The target is a divinyl protochlorophyllide a 8-vinyl-reductase from Pseudomonadota, or possibly one domain of it. The binder is a nanobody.

Target sequence: MSITSTDAGAVIGPNAITRMAEALGTLTGDARRRDIFASADLASYLASPPTRMIPETDVARLHRAVIEAMGETEAAIVSREAGRLTGDYLLANRIPAMAQRVLKLLPRALAARILVAAIARHAWTFAGAGDFTYDFSPRLSLRLKGSPICRELRTQEPACAYFAATFERVFGAILGPTLRVTETECEAAGASACVFDVRW

Starting nanobody: QVQLVESGGGLVQPGGSLRLSCAASGSISSFNLMGWYRQAPGEQRESVASMFRSGKTFYADSVKGRFTISRDNAKNTVALQMNSLKPEDTAVYYCHALRYSRGGFEEYWGQGTQVTVSS

Co-folded model of the target and the binder:
């Protein structure tokens, strides 16, 4: 079942800001990060990092500001690092260690179905007003329509590396290190949804 | 598949210099990010220096002013000039490269080269 919202005031988890801030600091330094956050009118998030759900529109503004400052390709690299950091956080703090151990003992196809179903139940934390769905035929694909990051961007390349890297880190840790996630379609690049192909 | 091969590691006295080189089996102009990581025994691997395709560089605070990353597109190499070396710089140094295209990333690591700073 899809969960859909049209409320412009939708919120998502704070990792979408705090991990972007961390990635910018690591990859571009404090001065560049400060300037980018200021250009998005988000300087307060650097002074006082969010610990509660945040407006999805703040996340959209941040990603636009990063692209404007450094171009699509470098922005994708920053977003990938932010997504990896988000995945690390989720594995350490949100997914019980025992559940991870149990999933690793299961056949990978079964573990994948259980994991994706769990992610879909919590999709409101990352999809905001958007709609998250998935399909296993012929291969696992994840679909996000109305992406908080990408739906208001116009880009040449797919722009949701943050989500792709988050999925890759989480699924990879549980299903195996060869797992890869690629964003094959993106709303920012003109598609009807962001689509993530999962291969292992 | 692109292969990355590091060279230039070795033993050096504190205050000395080393130049690490990373040779790629293909054109480095296609990589969107290249850099150096290091890992000391019992520690997590950490970023040391990186360079975007645009030429923009970043350095870890612990090496700023002492280390310089550079690239030579004609030779398909990226180098790390390490000056004023300290015992704390002792680690295995890894070359790293990242390419982005069409929603996907290709990440490559070298096998590493040992740098030891000891009197």
């Amino acid at each position: 079942m899809s969960i859909t919202s049209t409320d412009a005031g939708a919120v998502i988890g704070p990792n979408a800001i705090t991990r972007m801030a961390e990635a910018l600091g690591t990859l571009t330094g404090d001065a560049r990060r400060r300037d980018i956050f200021a250009s998005a009118d988000l300087a307060s998030y650097l002074a006082s990092p969010p610990t509660r759900m945040i407006p999805e529109t703040d996340v959209a503004r941040l990603h636009r500001a990063v692209i404007e400052a450094m171009g699509e390709t470098e922005a994708a690299i920053v977003s990938r690092e932010a997504g990896r950091l988000t995945g690390d956080y989720l594995l350490a703090n949100r997914i019980p260690a025992m559940a991870q151990r149990v999933l690793k003992l299961l056949p990978r196809a079964l573990a994948a179905r259980i994991l994706v179903a769990a992610i879909a139940r919590h999709a409101w934390t990352f999809a905001g007003a958007g709609d998250f769905t998935y399909d296993f035929s012929p291969r696992l694909s994840l679909r996000l329509k109305g992406s908080p990051i990408c739906r208001e961007l116009r880009t040449q390349e797919p722009a949701c590396a943050y989500f792709a890297a988050t999925f890759e880190r989480v699924f990879g840790a549980i299903l195996g290190p060869t797992l890869r996630v690629t964003e094959t379609e993106c709303e920012a690049a003109g598609a009807s949804a962001c689509v993530f192909d999962v291969r292992w | 598949q692109v292969q990355l091969v590091e060279s230039g590691g070795g033993l050096v006295q504190p205050g000395g210099s080393l130049r690490l080189s990373c040779a790629a089996s293909g054109s480095i102009s296609s990589f969107n990010l290249m850099g150096w990581y290091r890992q000391a025994p019992g520690e997590q691997r950490e970023s040391v220096a990186s360079m975007f395709r645009s030429g923009k560089t970043f350095y870890a605070d612990s090496v700023k002013g002492r280390f310089t990353i550079s690239r030579d597109n004609a030779k398909n190499t990226v180098a790390l000039q390490m000056n004023s070396l300290k015992p704390e710089d002792t680690a295995v140094y890894y070359c790293h490269a990242l390419r982005y295209s069409r929603g996907g990333f290709e990440e490559y690591w070298g096998q590493g080269t040992q740098v030891t700073v000891s009197s």

The site on the target is mostly helical, taking in Gly25 to Arg32 and Met70 to Arg84, with a loop around Glu157 and a strand around Thr182 alongside. Numbering runs sequentially along each chain, without an antibody scheme.

All structures here are computed, so every effect on binding is a prediction. Each variant mutates the baseline, the best nanobody so far.

## Positions 32 and 107

Is the Asn32Ser, Glu107Trp variant a stronger or weaker binder than the baseline?

Far weaker, by prediction, and it finds no reliable pose. In the baseline, Asn32 rests against the target's Thr73 and Glu107 forms a salt bridge with its Arg80. Tryptophan cannot supply that charge, a plausible cost, though serine may contribute.

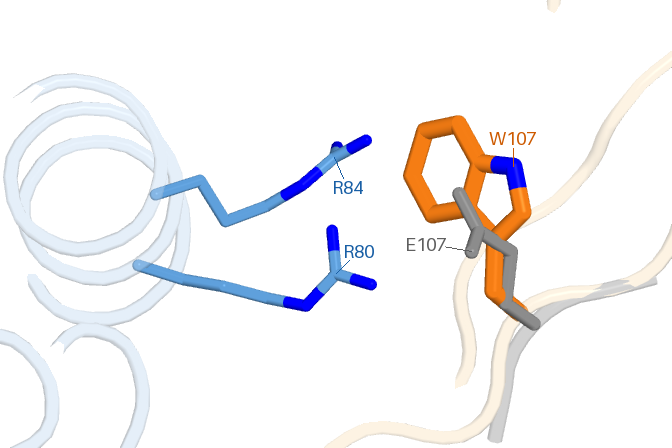
Glu107Trp, overlaid on the baseline pose near Arg80 and Arg84, with the old side chain gray, the new one orange and target residues blue. These views use one predicted model apiece and draw its polar contacts as dashes; the text goes by what most predictions agree on, which may be fewer bonds.

## Position 105

Does Phe105Trp loosen the hold on the target?

Yes, the predicted hold is reduced. Phenylalanine in CDR3 lies against the target's Ala76, Ile77, Arg80 and Ala161. Tryptophan misses Ala161, and the binder's Tyr100 and Arg102 also lose contacts, suggesting that the larger ring displaces the loop.

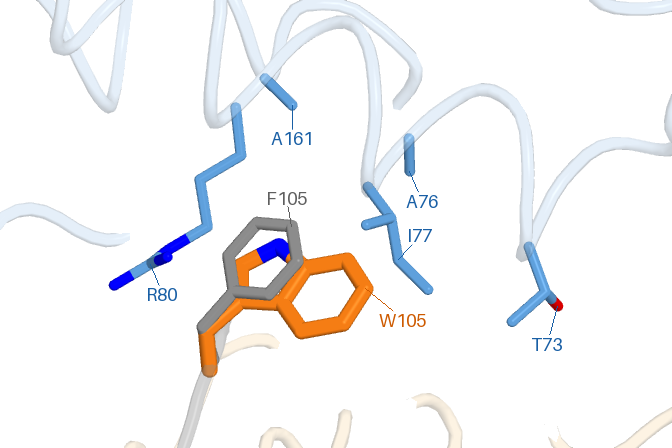
Phe105Trp beside the target's Ala76, Ile77, Arg80 and Ala161.

## Positions 102 and 104

Is Arg102Tyr with Gly104Gln deleterious to binding?

Yes, severely so in the model, which cannot place the variant with confidence. Arg102's backbone had hydrogen-bonded to the target's Glu157, while Gly104 only grazed its Thr182. Losing a positive charge near glutamate could matter, as could losing glycine's flexibility.

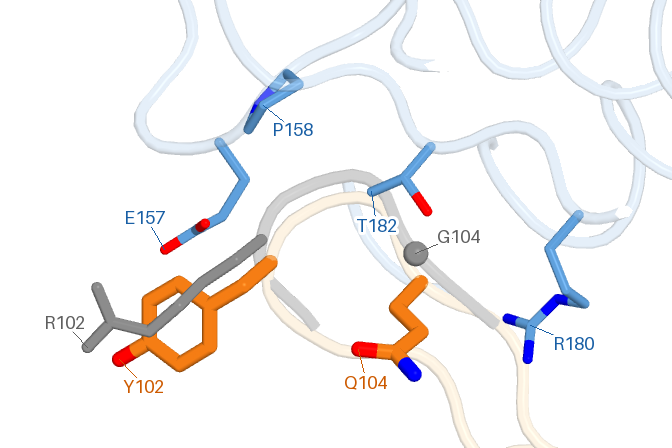
Arg102Tyr and Gly104Gln near the target's Glu157, Pro158 and Thr182.

## Positions 52 and 100

Is it true that the Phe52Met, Tyr100Asn variant binds more poorly?

Yes, much more poorly as computed, with no dependable pose. Phe52 had covered the target's Leu27, Glu74 and Ile77. Tyr100 had lain along its Thr73, Ala76 and Glu157, hydrogen-bonding to the Pro158 backbone. Removing both rings probably sacrifices too much packing.

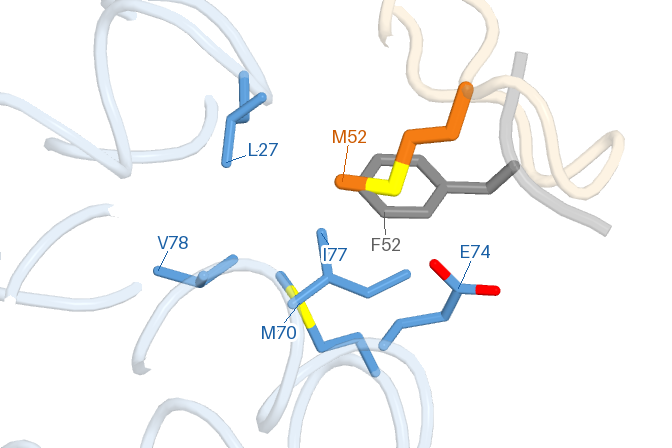
Phe52Met among the target's Leu27, Met70, Glu74 and Ile77.

## Positions 52 and 58

Is binding better after Phe52Gly and Phe58Tyr, or not?

It is predicted to be far worse, and no convincing pose emerges. These CDR2 rings had shared the target's Leu27, with Phe58 also reaching its Thr26. Tyrosine keeps a ring, whereas glycine removes the side chain altogether, making it the likelier cause.

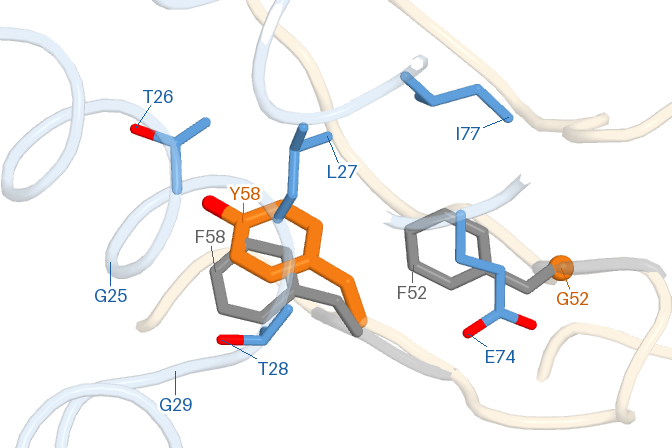
Phe52Gly and Phe58Tyr, overlaid on the baseline pose near the target's Thr26, Leu27, Glu74 and Ile77.

## Positions 56 and 58

Does Lys56Ile with Phe58Tyr make a stronger or weaker binder?

A far stronger one, by prediction, and it becomes the baseline. Lys56 had put a positive charge near the target's Arg32. Isoleucine instead nestles against that arginine and the target's Thr28 and Met70, while Tyr58 adds Gly25 to its contacts. The binder's Phe52 now reaches Met70 too, and Ser54 gains a backbone hydrogen bond to the target's Glu74. Trading repulsion for packing probably helps, though neither mutation is tested alone.

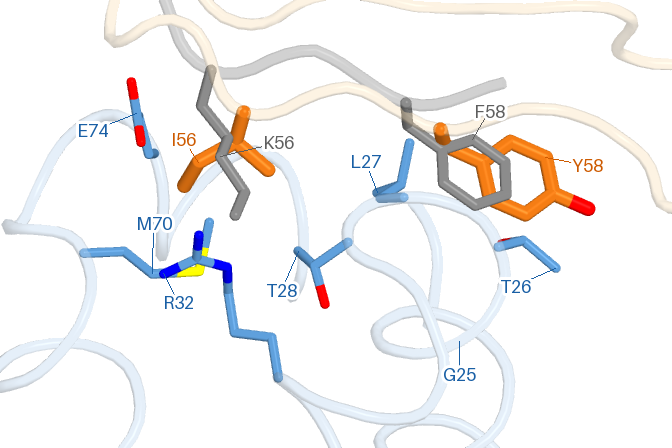
Lys56Ile and Phe58Tyr beside the target's Gly25 to Thr28, Arg32 and Met70.

## Positions 53 and 101

Do Arg53Ser and Ser101Val weaken the hold?

No, the modeled hold becomes firmer, and both are carried forward. Position 53 only brushes the target's Glu74, before and after. Position 101 gives up its faint touch on the target's Glu157, and the binder's Arg102 loses its backbone hydrogen bond there. The contacts do not explain the gain.

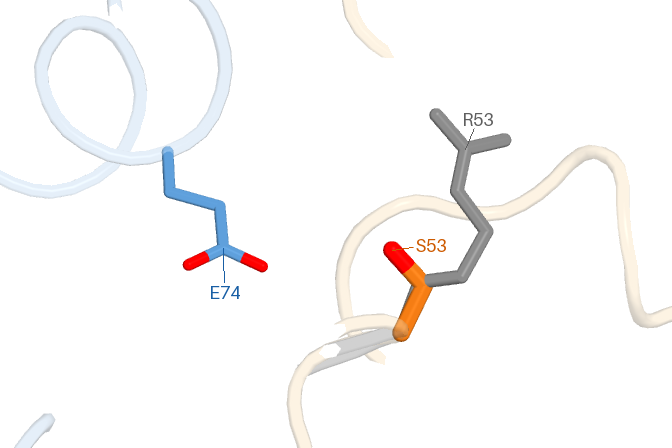
Arg53Ser near the target's Glu74.

## Positions 33 and 56

Is Leu33Trp with Ile56Leu harmful to binding?

Yes, the predicted harm is large. Tryptophan in CDR1 meets only the target's Ile77, as leucine did. Leu56 keeps the target's Arg32 but loses Thr28 and Met70, and the binder's Asn32 and Phe105 each shed a contact. Altered branching at 56, added bulk at 33, or both may spoil the fit.

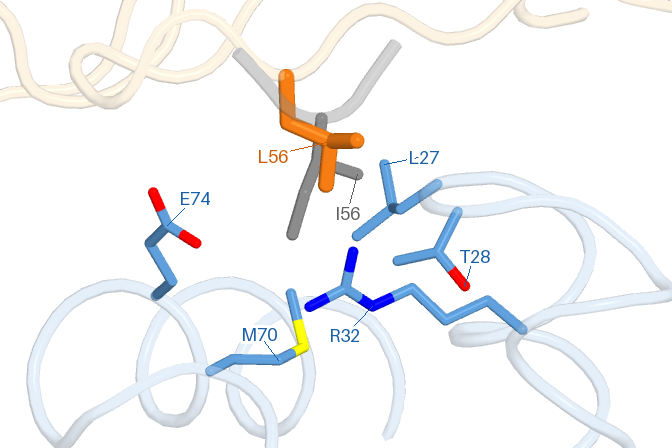
Ile56Leu near the target's Thr28, Arg32 and Met70.

## Positions 98 and 103

Would a colleague be right to expect poorer binding from Leu98Trp with Gly103Asp?

Yes, computed binding is far poorer, and the pose is uncertain. Leu98 had sat against the target's Ile77 and Arg80, and Gly103 had made a backbone-to-backbone hydrogen bond with its Glu183. Tryptophan may crowd the helix, while aspartate could strain the loop or repel that glutamate.

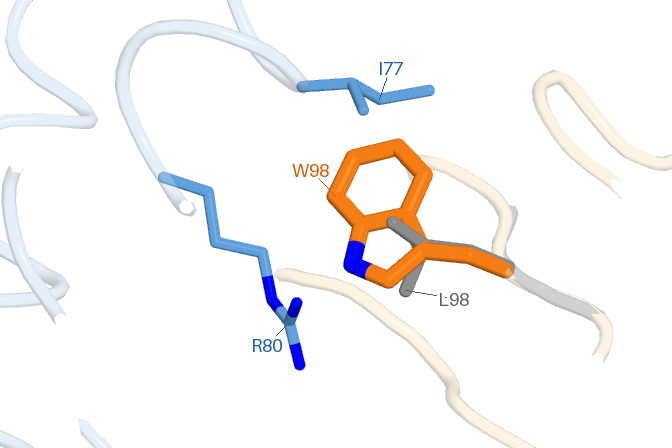
Leu98Trp, overlaid on the baseline pose at the target's Ile77 and Arg80.

## Positions 58 and 98

Is binding better after Tyr58His and Leu98Asp?

No, it is predicted to be worse. Histidine stays on the target's Thr26 and Leu27, adding a hydrogen bond to the Thr26 backbone. Asp98 exchanges packing on the target's Ile77 and Arg80 for a salt bridge with Arg80, and the binder's Asn32 and Ser53 gain hydrogen bonds. These polar gains may not repay the loss of nonpolar contact and the cost of shedding water.

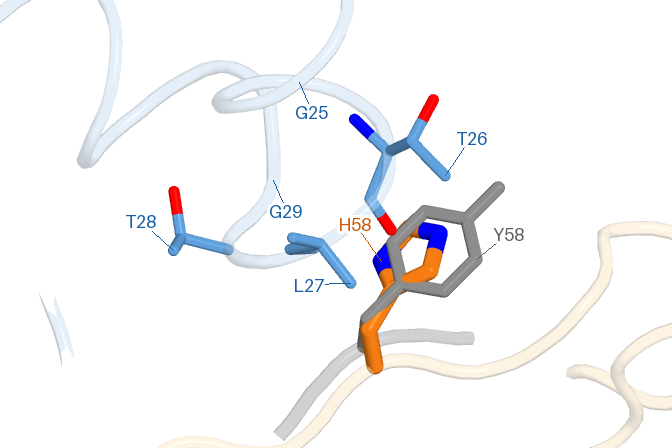
Tyr58His beside the target's Thr26 and Leu27.

## Position 56

Is the Ile56Asp variant stronger or weaker than the baseline?

Weaker, according to the model. Aspartate forms a salt bridge with the target's Arg32, but gives up isoleucine's packing and approaches the target's negative Glu74. With opposite charges flanking this spot, either sign apparently meets some repulsion, as lysine did earlier.

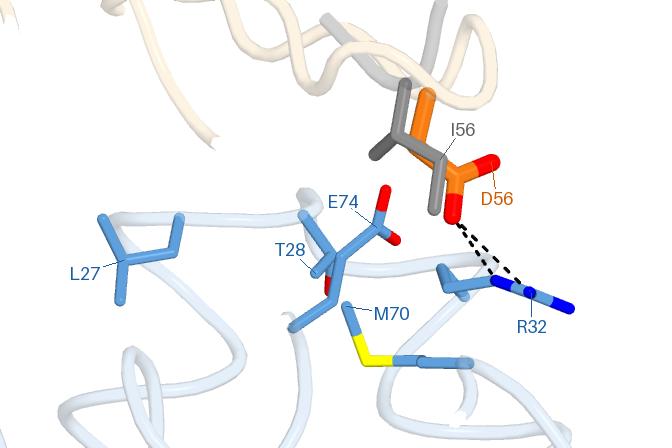
Ile56Asp near the target's Arg32, Met70 and Glu74.

## Position 32

Does Asn32Met reduce the binder's grip?

Yes, the predicted grip weakens. Methionine touches the target's Thr73 and Ile77, just as asparagine does in the current baseline. The longer, oilier side chain gains no new partner, and the contacts leave the decline unexplained.

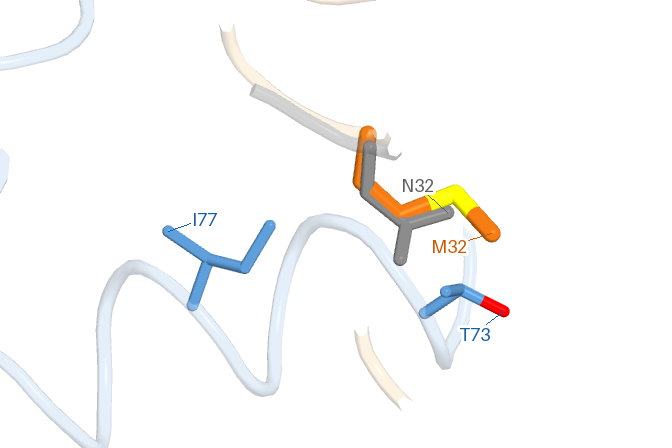
Asn32Met against the target's Thr73 and Ile77.

## Positions 52 and 104

Is Phe52Tyr with Gly104Met deleterious?

Yes, greatly, by prediction. Tyr52 hydrogen-bonds to the backbone of the target's Leu27 but loses Met70 and Ile77. Met104, like glycine, merely skims the target's Thr182. The binder's Tyr58 gains contacts while Asn32, Ile56 and Leu98 lose some, and its Asp61 nears the target's like-charged Asp30. Accommodating the hydroxyl may shift the whole binder, although methionine could share responsibility.

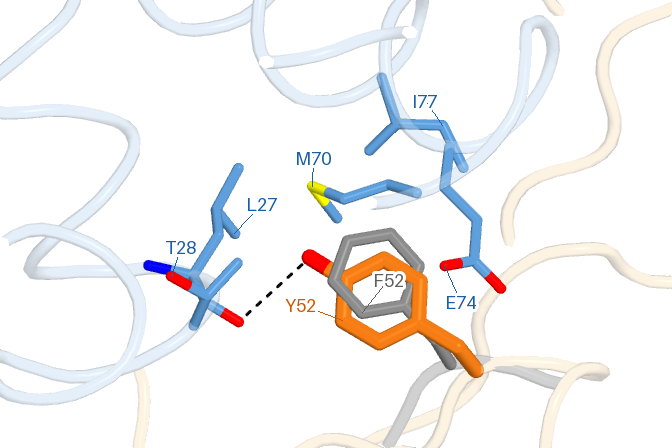
Phe52Tyr among the target's Leu27, Met70, Glu74 and Ile77.

## Position 100

Is it true that the Tyr100Arg variant binds more poorly?

No, it is predicted to bind more strongly and becomes the baseline. Arginine keeps tyrosine's packing on the target's Thr73 and Ala76 and the hydrogen bond to its Pro158 backbone, but no longer leans on Glu157. The binder's Arg102 now rests on Pro158. A long, flexible, positive side chain may help CDR3 settle against this acidic loop.

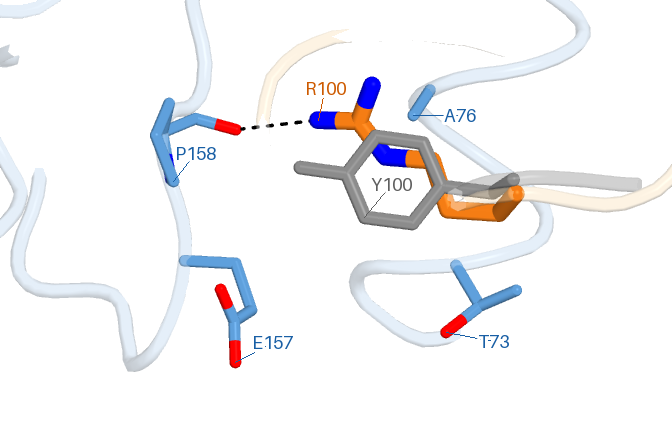
Tyr100Arg near the target's Thr73, Ala76, Glu157 and Pro158.

## Position 107

Is binding better after Glu107Lys, or not?

It is far worse as modeled, with no trustworthy pose. Glutamate had paired with the target's Arg80, and lysine would set like charges together. Because this mutation comes alone, it argues that the salt bridge matters.

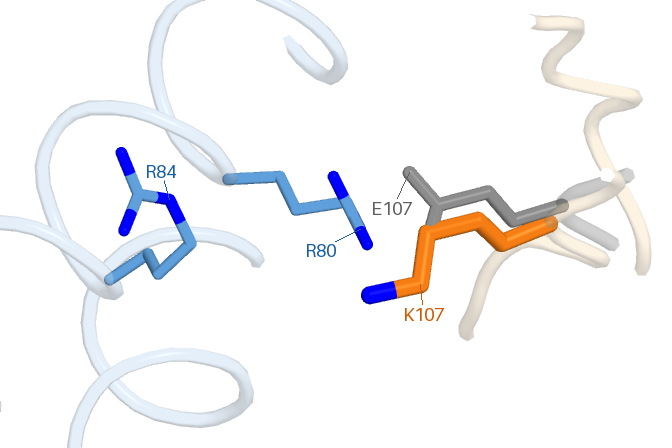
Glu107Lys near the target's Arg80 and Arg84.

## What the target favors

The best design carries Arg53Ser, Lys56Ile, Phe58Tyr, Tyr100Arg and Ser101Val. It has a confidently modeled interface and is predicted to bind far better than the starting nanobody.

Final sequence: QVQLVESGGGLVQPGGSLRLSCAASGSISSFNLMGWYRQAPGEQRESVASMFSSGITYYADSVKGRFTISRDNAKNTVALQMNSLKPEDTAVYYCHALRRVRGGFEEYWGQGTQVTVSS

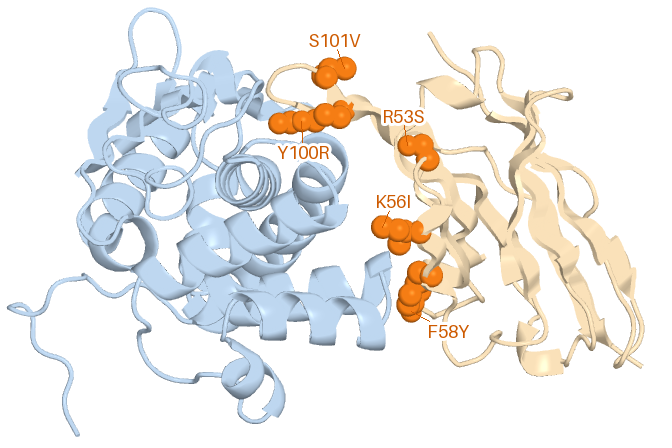
The final complex, with the target pale blue, the binder pale orange and side chains that differ from the start as orange spheres.

The predictions favor closely fitted packing on the target's helices. In CDR2, that means phenylalanine at 52 over the target's Leu27, Met70 and Ile77, isoleucine at 56 between its charges, and tyrosine at 58 on its Thr26 and Leu27. The binder's Asn32, Leu33, Leu98 and Phe105 surround the target's Ile77.

They also favor specific polar partners: the binder's Ser54 with Glu74, Glu107 with Arg80, Arg100 with the Pro158 backbone, and Arg102 in a salt bridge with Glu157. Glycines remain at 103, which bonds to the target's Glu183 backbone, and 104, though their replacements are tested only alongside other mutations.

The predictions discourage a charge at 56, a positive charge at 107, methionine at 32 and a larger ring at 105. Here, variants that gain a hydrogen bond or salt bridge at the expense of packing are consistently predicted to bind less well.